# Side-chain changes in a minibinder against a bacterial cofactor biosynthesis protein

The target is a bacterial dinitrogenase iron-molybdenum cofactor biosynthesis domain-containing protein: MLIACATDNGTEFCIRHFGDAIYYDIYEIDSNSIVFINRIENTTEEEKKHADPNKAKGILSILKKENINIAITKVFGPNIKRISKKLLPVISENILIEESLNELQKNYDLLLNILSKSNHSYFDLLSNKEVILNE

The starting binder has 69 residues: MTLEERVKEAAVRALEAKLAKRGLDYDDALSPEYSTVRDDGDAYAVRFEPRSARTGRGPFMIIRVPKNQ

Backbone model:
Amino acid sequence: MLIACATDNGTEFCIRHFGDAIYYDIYEIDSNSIVFINRIENTTEEEKKHADPNKAKGILSILKKENINIAITKVFGPNIKRISKKLLPVISENILIEESLNELQKNYDLLLNILSKSNHSYFDLLSNKEVILNE
Amino acid sequence: MTLEERVKEAAVRALEAKLAKRGLDYDDALSPEYSTVRDDGDAYAVRFEPRSARTGRGPFMIIRVPKNQ
Repeated sequence: MLIACATDNGTEFCIRHFGDAIYYDIYEIDSNSIVFINRIENTTEEEKKHADPNKAKGILSILKKENINIAITKVFGPNIKRISKKLLPVISENILIEESLNELQKNYDLLLNILSKSNHSYFDLLSNKEVILNE
Repeated sequence: MTLEERVKEAAVRALEAKLAKRGLDYDDALSPEYSTVRDDGDAYAVRFEPRSARTGRGPFMIIRVPKNQ
């Protein structure tokens, strides 16, 4: 499964809302591996031409097009419901990306099951539980 | 070969296969000198880190090598 980590430095999650990160670092996770794939920059080439103040909407569309299943960060903000319609949000209280990805990997089978159901939910990494978002 | 060396060799083979599937190439970041092994209970966890700023590949990769294989 492909995981997008919202970050400014590659080691810690961005503490701003999900759409405000400078980078989205992509990892592939299965039960036996965590592999860095590439980095997506939030606003590089489109910023000057299509000045769109709603960066979260743009980046979410890019992540969905790239078949990214999960977005993980510390804070999603008020748009978590909209984000959950396109991919699974994971909230990590721990800001250290590596530690959080190791913990996420322990839940691989559970995450596969959650993804197969297409619920409007998020995953809380502290409790290791799916939380259904009220519609 | 030591157990550590065998575990690292198995992890390198698995990681190379995953990277090749995606058309990715990490230079000497896969060298045994740039990896560490941790005993994680039922598996050894082998952590890889790109050596220098010139690699530009990313912060880390981890391969788990099951102990009973």

The site spans the target's strand from Ser33 to Ile37, neighbouring Tyr27, Glu28 and Asp30, and a helix bearing Glu98, Leu101 and Asn102. The binder lays its third strand alongside, with its first helix and loops around it. However plausible they look, all structures and binding effects here are computed, not measured.

Each trial changes the incumbent, the best binder so far, and is compared with it.

## The first helix and the strand pairing

Trial 1 changes valine 12 to leucine, which is predicted to leave binding unchanged. Neither side chain makes steady contact with the target from this spot in the first helix. The incumbent stays.

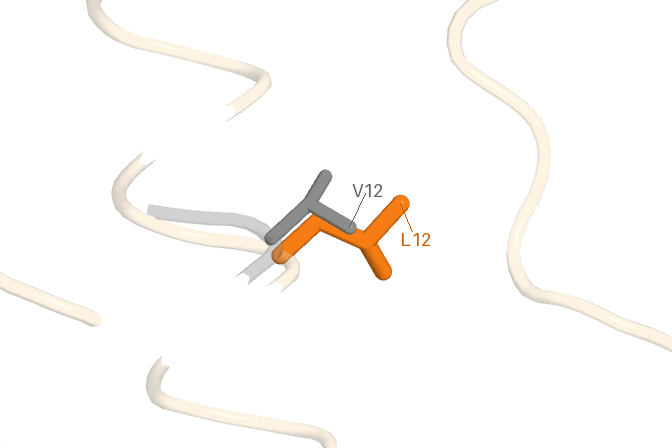
Valine 12 to leucine, with the old side chain gray and the new one orange; target residues, blue in these close-ups, are too distant to appear. In every panel, a dashed line is a polar contact in that particular model; the text follows the consensus of the predictions, so the two can differ.

Trial 2, proline 59 to phenylalanine with isoleucine 62 to phenylalanine, may leave predicted affinity about where it was. In the loop, Phe59 keeps proline's contact with target Phe36 but loses Tyr27. On the third strand, Phe62 retains the backbone hydrogen bond to target Ile34 and reaches on to Glu98 and Asn102. The extra reach brings no net benefit in this pair, and neither change is kept.

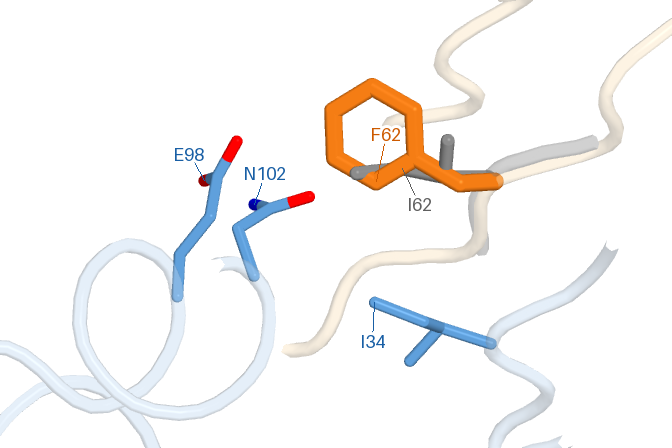
Isoleucine 62 to phenylalanine, with target Ile34, Glu98 and Asn102.

Trial 3, isoleucine 63 to tyrosine with arginine 64 to lysine, leaves modelled binding much the same. Tyr63 rests against target Asn32 and Ser33, which isoleucine only grazes. Lys64 keeps the backbone pairing with Asn32 and adds a hydrogen bond to target Gln105. Meanwhile the binder's helix loses contacts with target Val35 and Ser33, perhaps cancelling the gains. The incumbent stays.

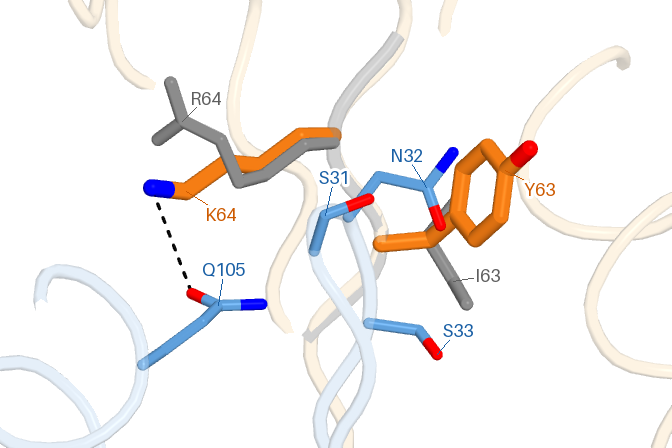
Isoleucine 63 to tyrosine and arginine 64 to lysine, with target Asn32, Ser33 and Gln105.

Trial 4, aspartate 28 to valine with isoleucine 62 to valine, is likely an improvement in predicted binding. Loop position 28 has no steady target contact either way. Val62 keeps the backbone bond to target Ile34 with less side-chain contact, while binder Tyr26 and Thr55 settle against target Phe36. A smaller strand residue may let the binder seat better, though either change could be responsible. Both carry forward.

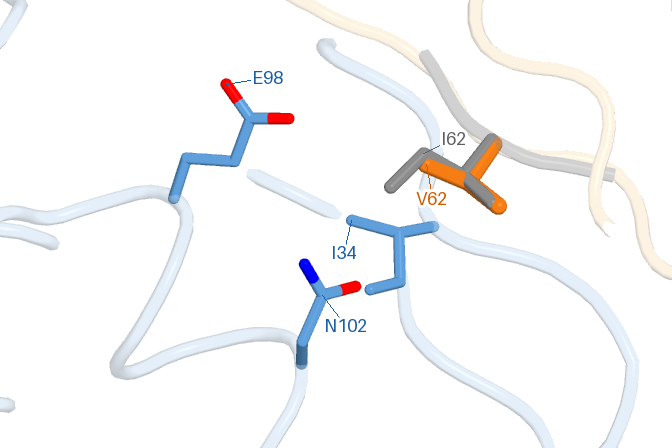
Isoleucine 62 to valine, with target Ile34, Glu98 and Asn102.

## The aromatic patch and its surroundings

In trial 5, tyrosine 26 to leucine with phenylalanine 60 to leucine is predicted to weaken binding greatly. Loop residue Tyr26 lies against target Phe36 and hydrogen-bonds to the Ile37 backbone; leucine does neither. On the strand, Leu60 still touches target Tyr27, Ile34, Glu98 and Leu101 and gains a backbone bond to Phe36, but may fill this largely hydrophobic patch less well than a ring. Both changes are dropped.

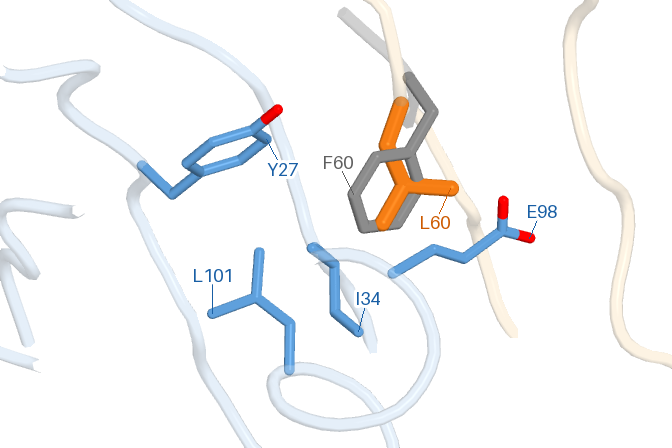
Phenylalanine 60 to leucine, with target Tyr27, Ile34, Glu98 and Leu101.

Trial 6, alanine 14 to serine, may leave the binder equally potent, by prediction. This helix position has no steady target contact before or after, so the hydroxyl has no evident partner there. Alanine stays.

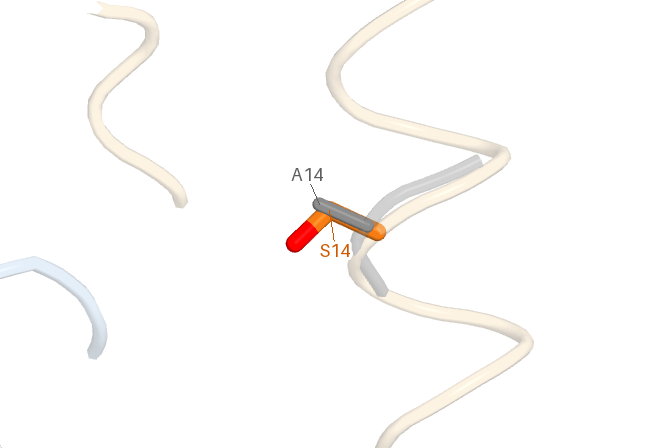
Alanine 14 to serine, with no target residue near enough to draw.

Trial 7, glycine 58 to alanine, strengthens computed binding. Glycine only brushes target Gly10, Thr11 and Tyr27, and alanine has no steady contact in this model, so contacts do not explain the gain. Alanine restricts the backbone and may steady the loop leading into the third strand. It joins the incumbent.

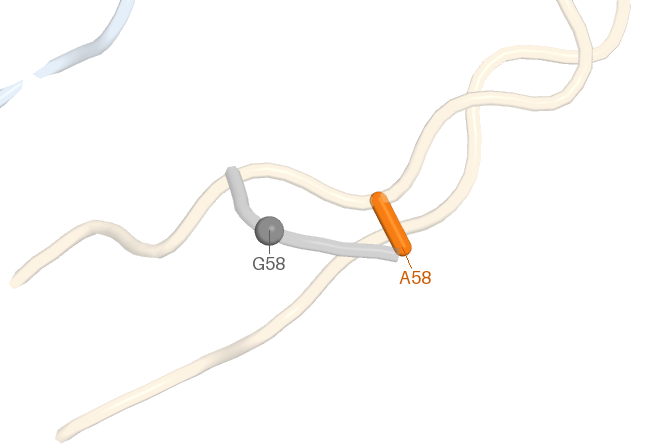
Glycine 58 to alanine, with the old binder laid onto the new pose and no target residue in range.

Trial 8, phenylalanine 60 to histidine with methionine 61 to tyrosine, is likely a large setback for predicted binding. His60 gains hydrogen bonds to target Tyr27 and Phe36 but loses the aliphatic partners Ile34 and Leu101. Tyr61 covers target Val35 and Phe36, as methionine does. The smaller, more polar ring at 60 is a plausible cause, though it is not isolated. Neither change is kept.

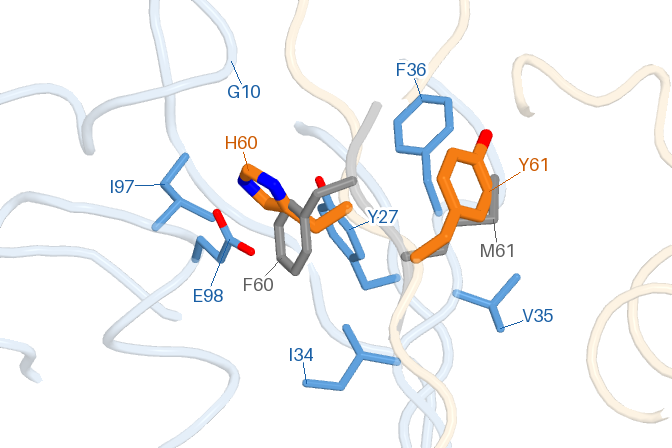
Phenylalanine 60 to histidine and methionine 61 to tyrosine, with target Tyr27, Ile34, Val35, Phe36 and Glu98.

## The second strand and the face toward Glu98

In trial 9, valine 12 to leucine with glutamate 49 to aspartate is predicted to weaken binding. Neither position holds a steady target contact, so the interface offers no explanation. Leu12 alone was neutral in an earlier background, which casts some suspicion on the shorter acid in the loop at 49. The incumbent stays.

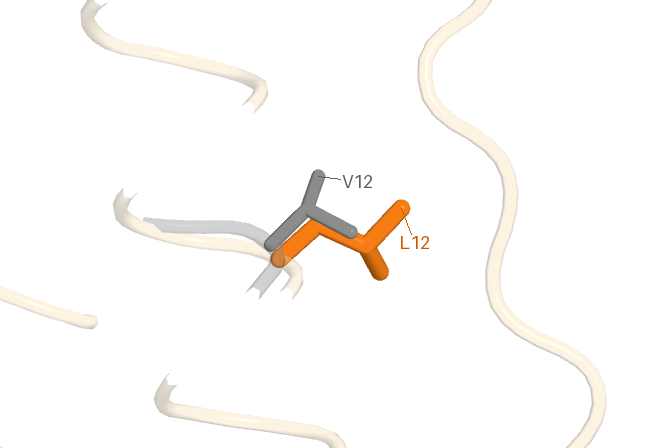
Valine 12 to leucine, with no target residue close enough to show.

Trial 10, arginine 47 to glutamate, may make the binder far less potent, going by the prediction. From the second strand, Arg47 lies against target Glu98 and forms a salt bridge with it. Glutamate removes that bridge and puts two negative charges close together. With only one change made, this is good evidence that charge matters here, and arginine stays.

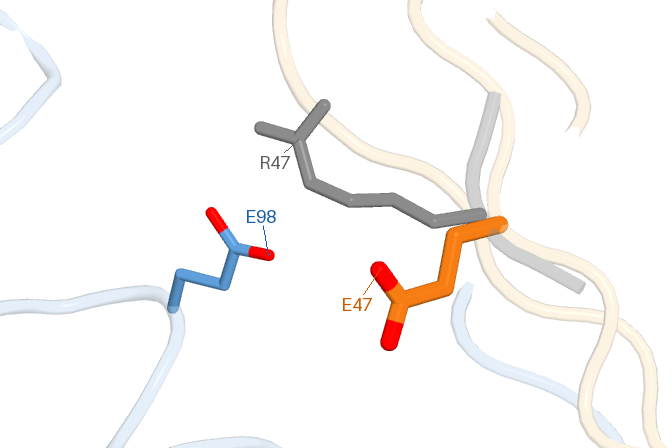
Arginine 47 to glutamate, with target Glu98.

Trial 11, methionine 61 to glutamine with valine 62 to histidine, sharply weakens modelled binding. Gln61 still touches target Val35 and Phe36 and adds a hydrogen bond to the Phe36 backbone. His62 keeps the strand pairing and hydrogen-bonds to target Glu98 and Asn102. These bonds may not repay the cost of taking polar groups out of water, or histidine may simply be too bulky. Both are dropped.

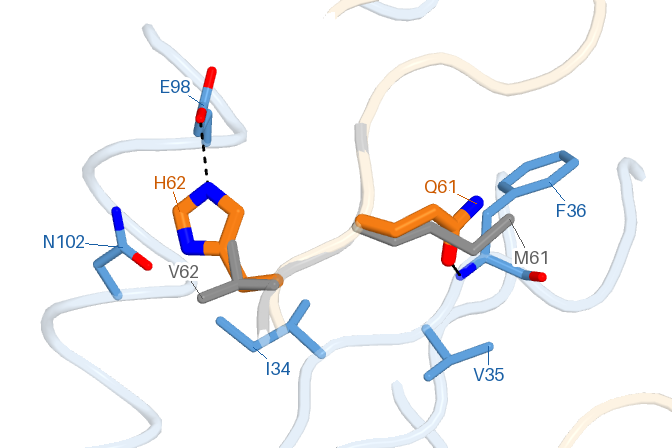
Methionine 61 to glutamine and valine 62 to histidine, with target Ile34, Val35, Phe36, Glu98 and Asn102.

Trial 12, phenylalanine 60 to leucine with arginine 64 to aspartate, is likely a major setback in computed affinity. Leu60 again keeps the ring's neighbours, and Asp64 keeps the backbone bond to target Asn32, but binder Arg47 no longer lies against target Glu98. Losing the ring could be responsible, as could adding an acid near an acidic surface. The incumbent stays.

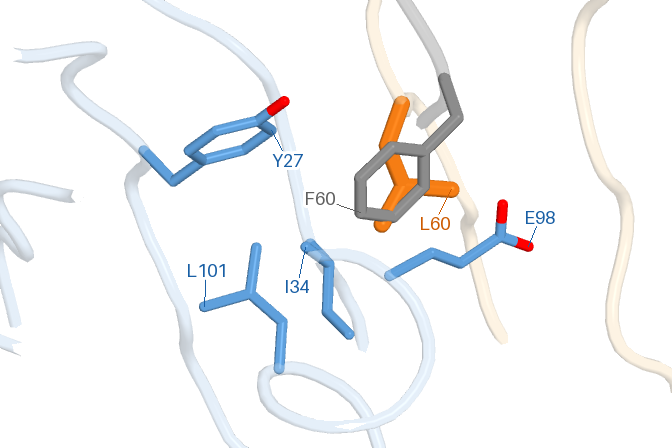
Phenylalanine 60 to leucine, with target Tyr27, Ile34, Glu98 and Leu101.

## The loops and the edge of the sheet

In trial 13, alanine 29 to aspartate with threonine 36 to serine is predicted to strengthen binding. Binder position 29 is in a loop and 36 in the first strand, and neither makes steady target contact before or after. Any benefit is presumably indirect, perhaps through the binder's own shape. Both changes carry forward.

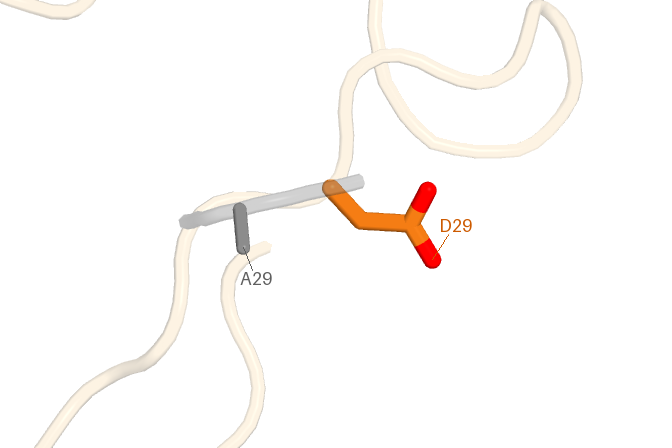
Alanine 29 to aspartate, with the old binder laid onto the new pose and no target residue nearby.

Trial 14, leucine 19 to phenylalanine with proline 59 to isoleucine, may leave the binder with much lower predicted potency. In the helix, Leu19 grazes target Val35, while phenylalanine finds no steady partner. Ile59 touches target Phe36 as proline does, but binder Ala58, which by now also rests on that ring, comes away. The loop may have shifted, though the helix change could matter too. Neither is kept.

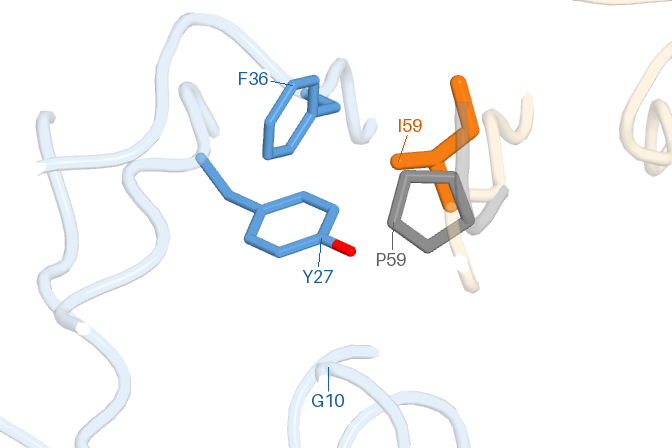
Proline 59 to isoleucine, with target Gly10, Tyr27 and Phe36.

Trial 15, valine 62 to phenylalanine, greatly weakens computed binding. The ring keeps the backbone bond and adds contact with target Ile34, Glu98 and Asn102, but binder Ile63 leaves target Ser33. Bulk may be disturbing the strand pairing. Phe62 was tolerated in trial 2, alongside Phe59 and in place of isoleucine, so its cost seems to depend on context. Valine stays.

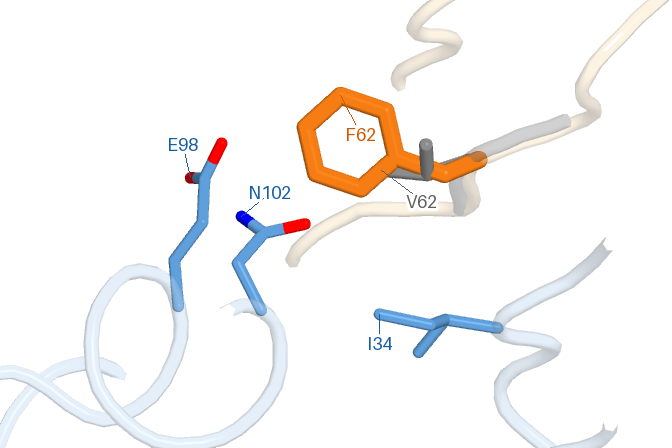
Valine 62 to phenylalanine, with target Ile34, Glu98 and Asn102.

Trial 16, proline 59 to lysine, is likely a setback for predicted binding. Lysine still touches target Phe36 but brings a positive charge near target Arg39, and binder Met61 loses its Phe36 contact. Repulsion and a looser loop may both contribute. Proline stays.

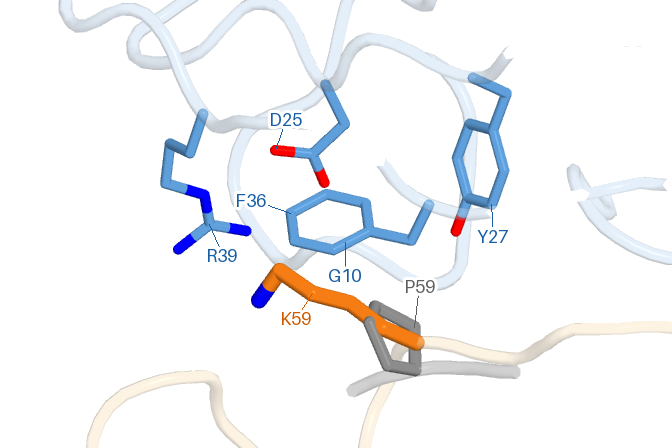
Proline 59 to lysine, with target Asp25, Tyr27, Phe36 and Arg39.

In trial 17, tyrosine 26 to tryptophan with alanine 58 to glutamine is predicted to weaken binding severely. Both original loop residues rest on target Phe36, and neither replacement holds a steady contact. The larger side chains may not fit around that ring, though their effects cannot be separated. The incumbent stays.

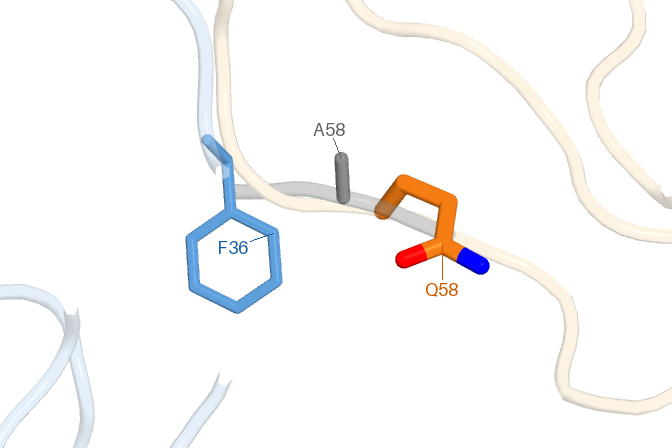
Alanine 58 to glutamine, with target Phe36.

## What this target wants

The best design comes from trial 13 and carries Val28, Asp29, Ser36, Ala58 and Val62. It has a confidently modelled interface and is predicted to bind far better than the start: MTLEERVKEAAVRALEAKLAKRGLDYDVDLSPEYSSVRDDGDAYAVRFEPRSARTGRAPFMVIRVPKNQ

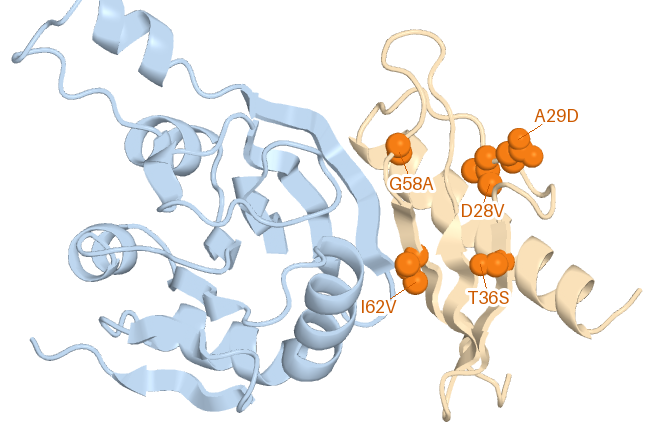
The whole final complex, with the target pale blue, the binder pale orange and side chains that differ from the start as orange spheres.

The predictions favor a binder strand paired through the backbones of Val62 and Arg64 with target Ile34 and Asn32, with a compact side chain at 62. They favor a hydrophobic ring at 60 among target Tyr27, Ile34 and Leu101, and nonpolar cover for target Phe36 from Tyr26, Ala58, Pro59 and Met61. The support for 26, 60 and 61 comes only from paired changes.

Position 47 is best kept positive, opposite target Glu98. The binder's Lys18 and Arg22 also form salt bridges, with target Asp30 and Glu28, though neither was varied.

The clearest things to avoid are an acid at 47, lysine at 59 and a large ring at 62 in the final setting. Extra hydrogen bonds from the third strand bring no predicted gain in these trials, while small changes outside the direct contacts can help or hurt.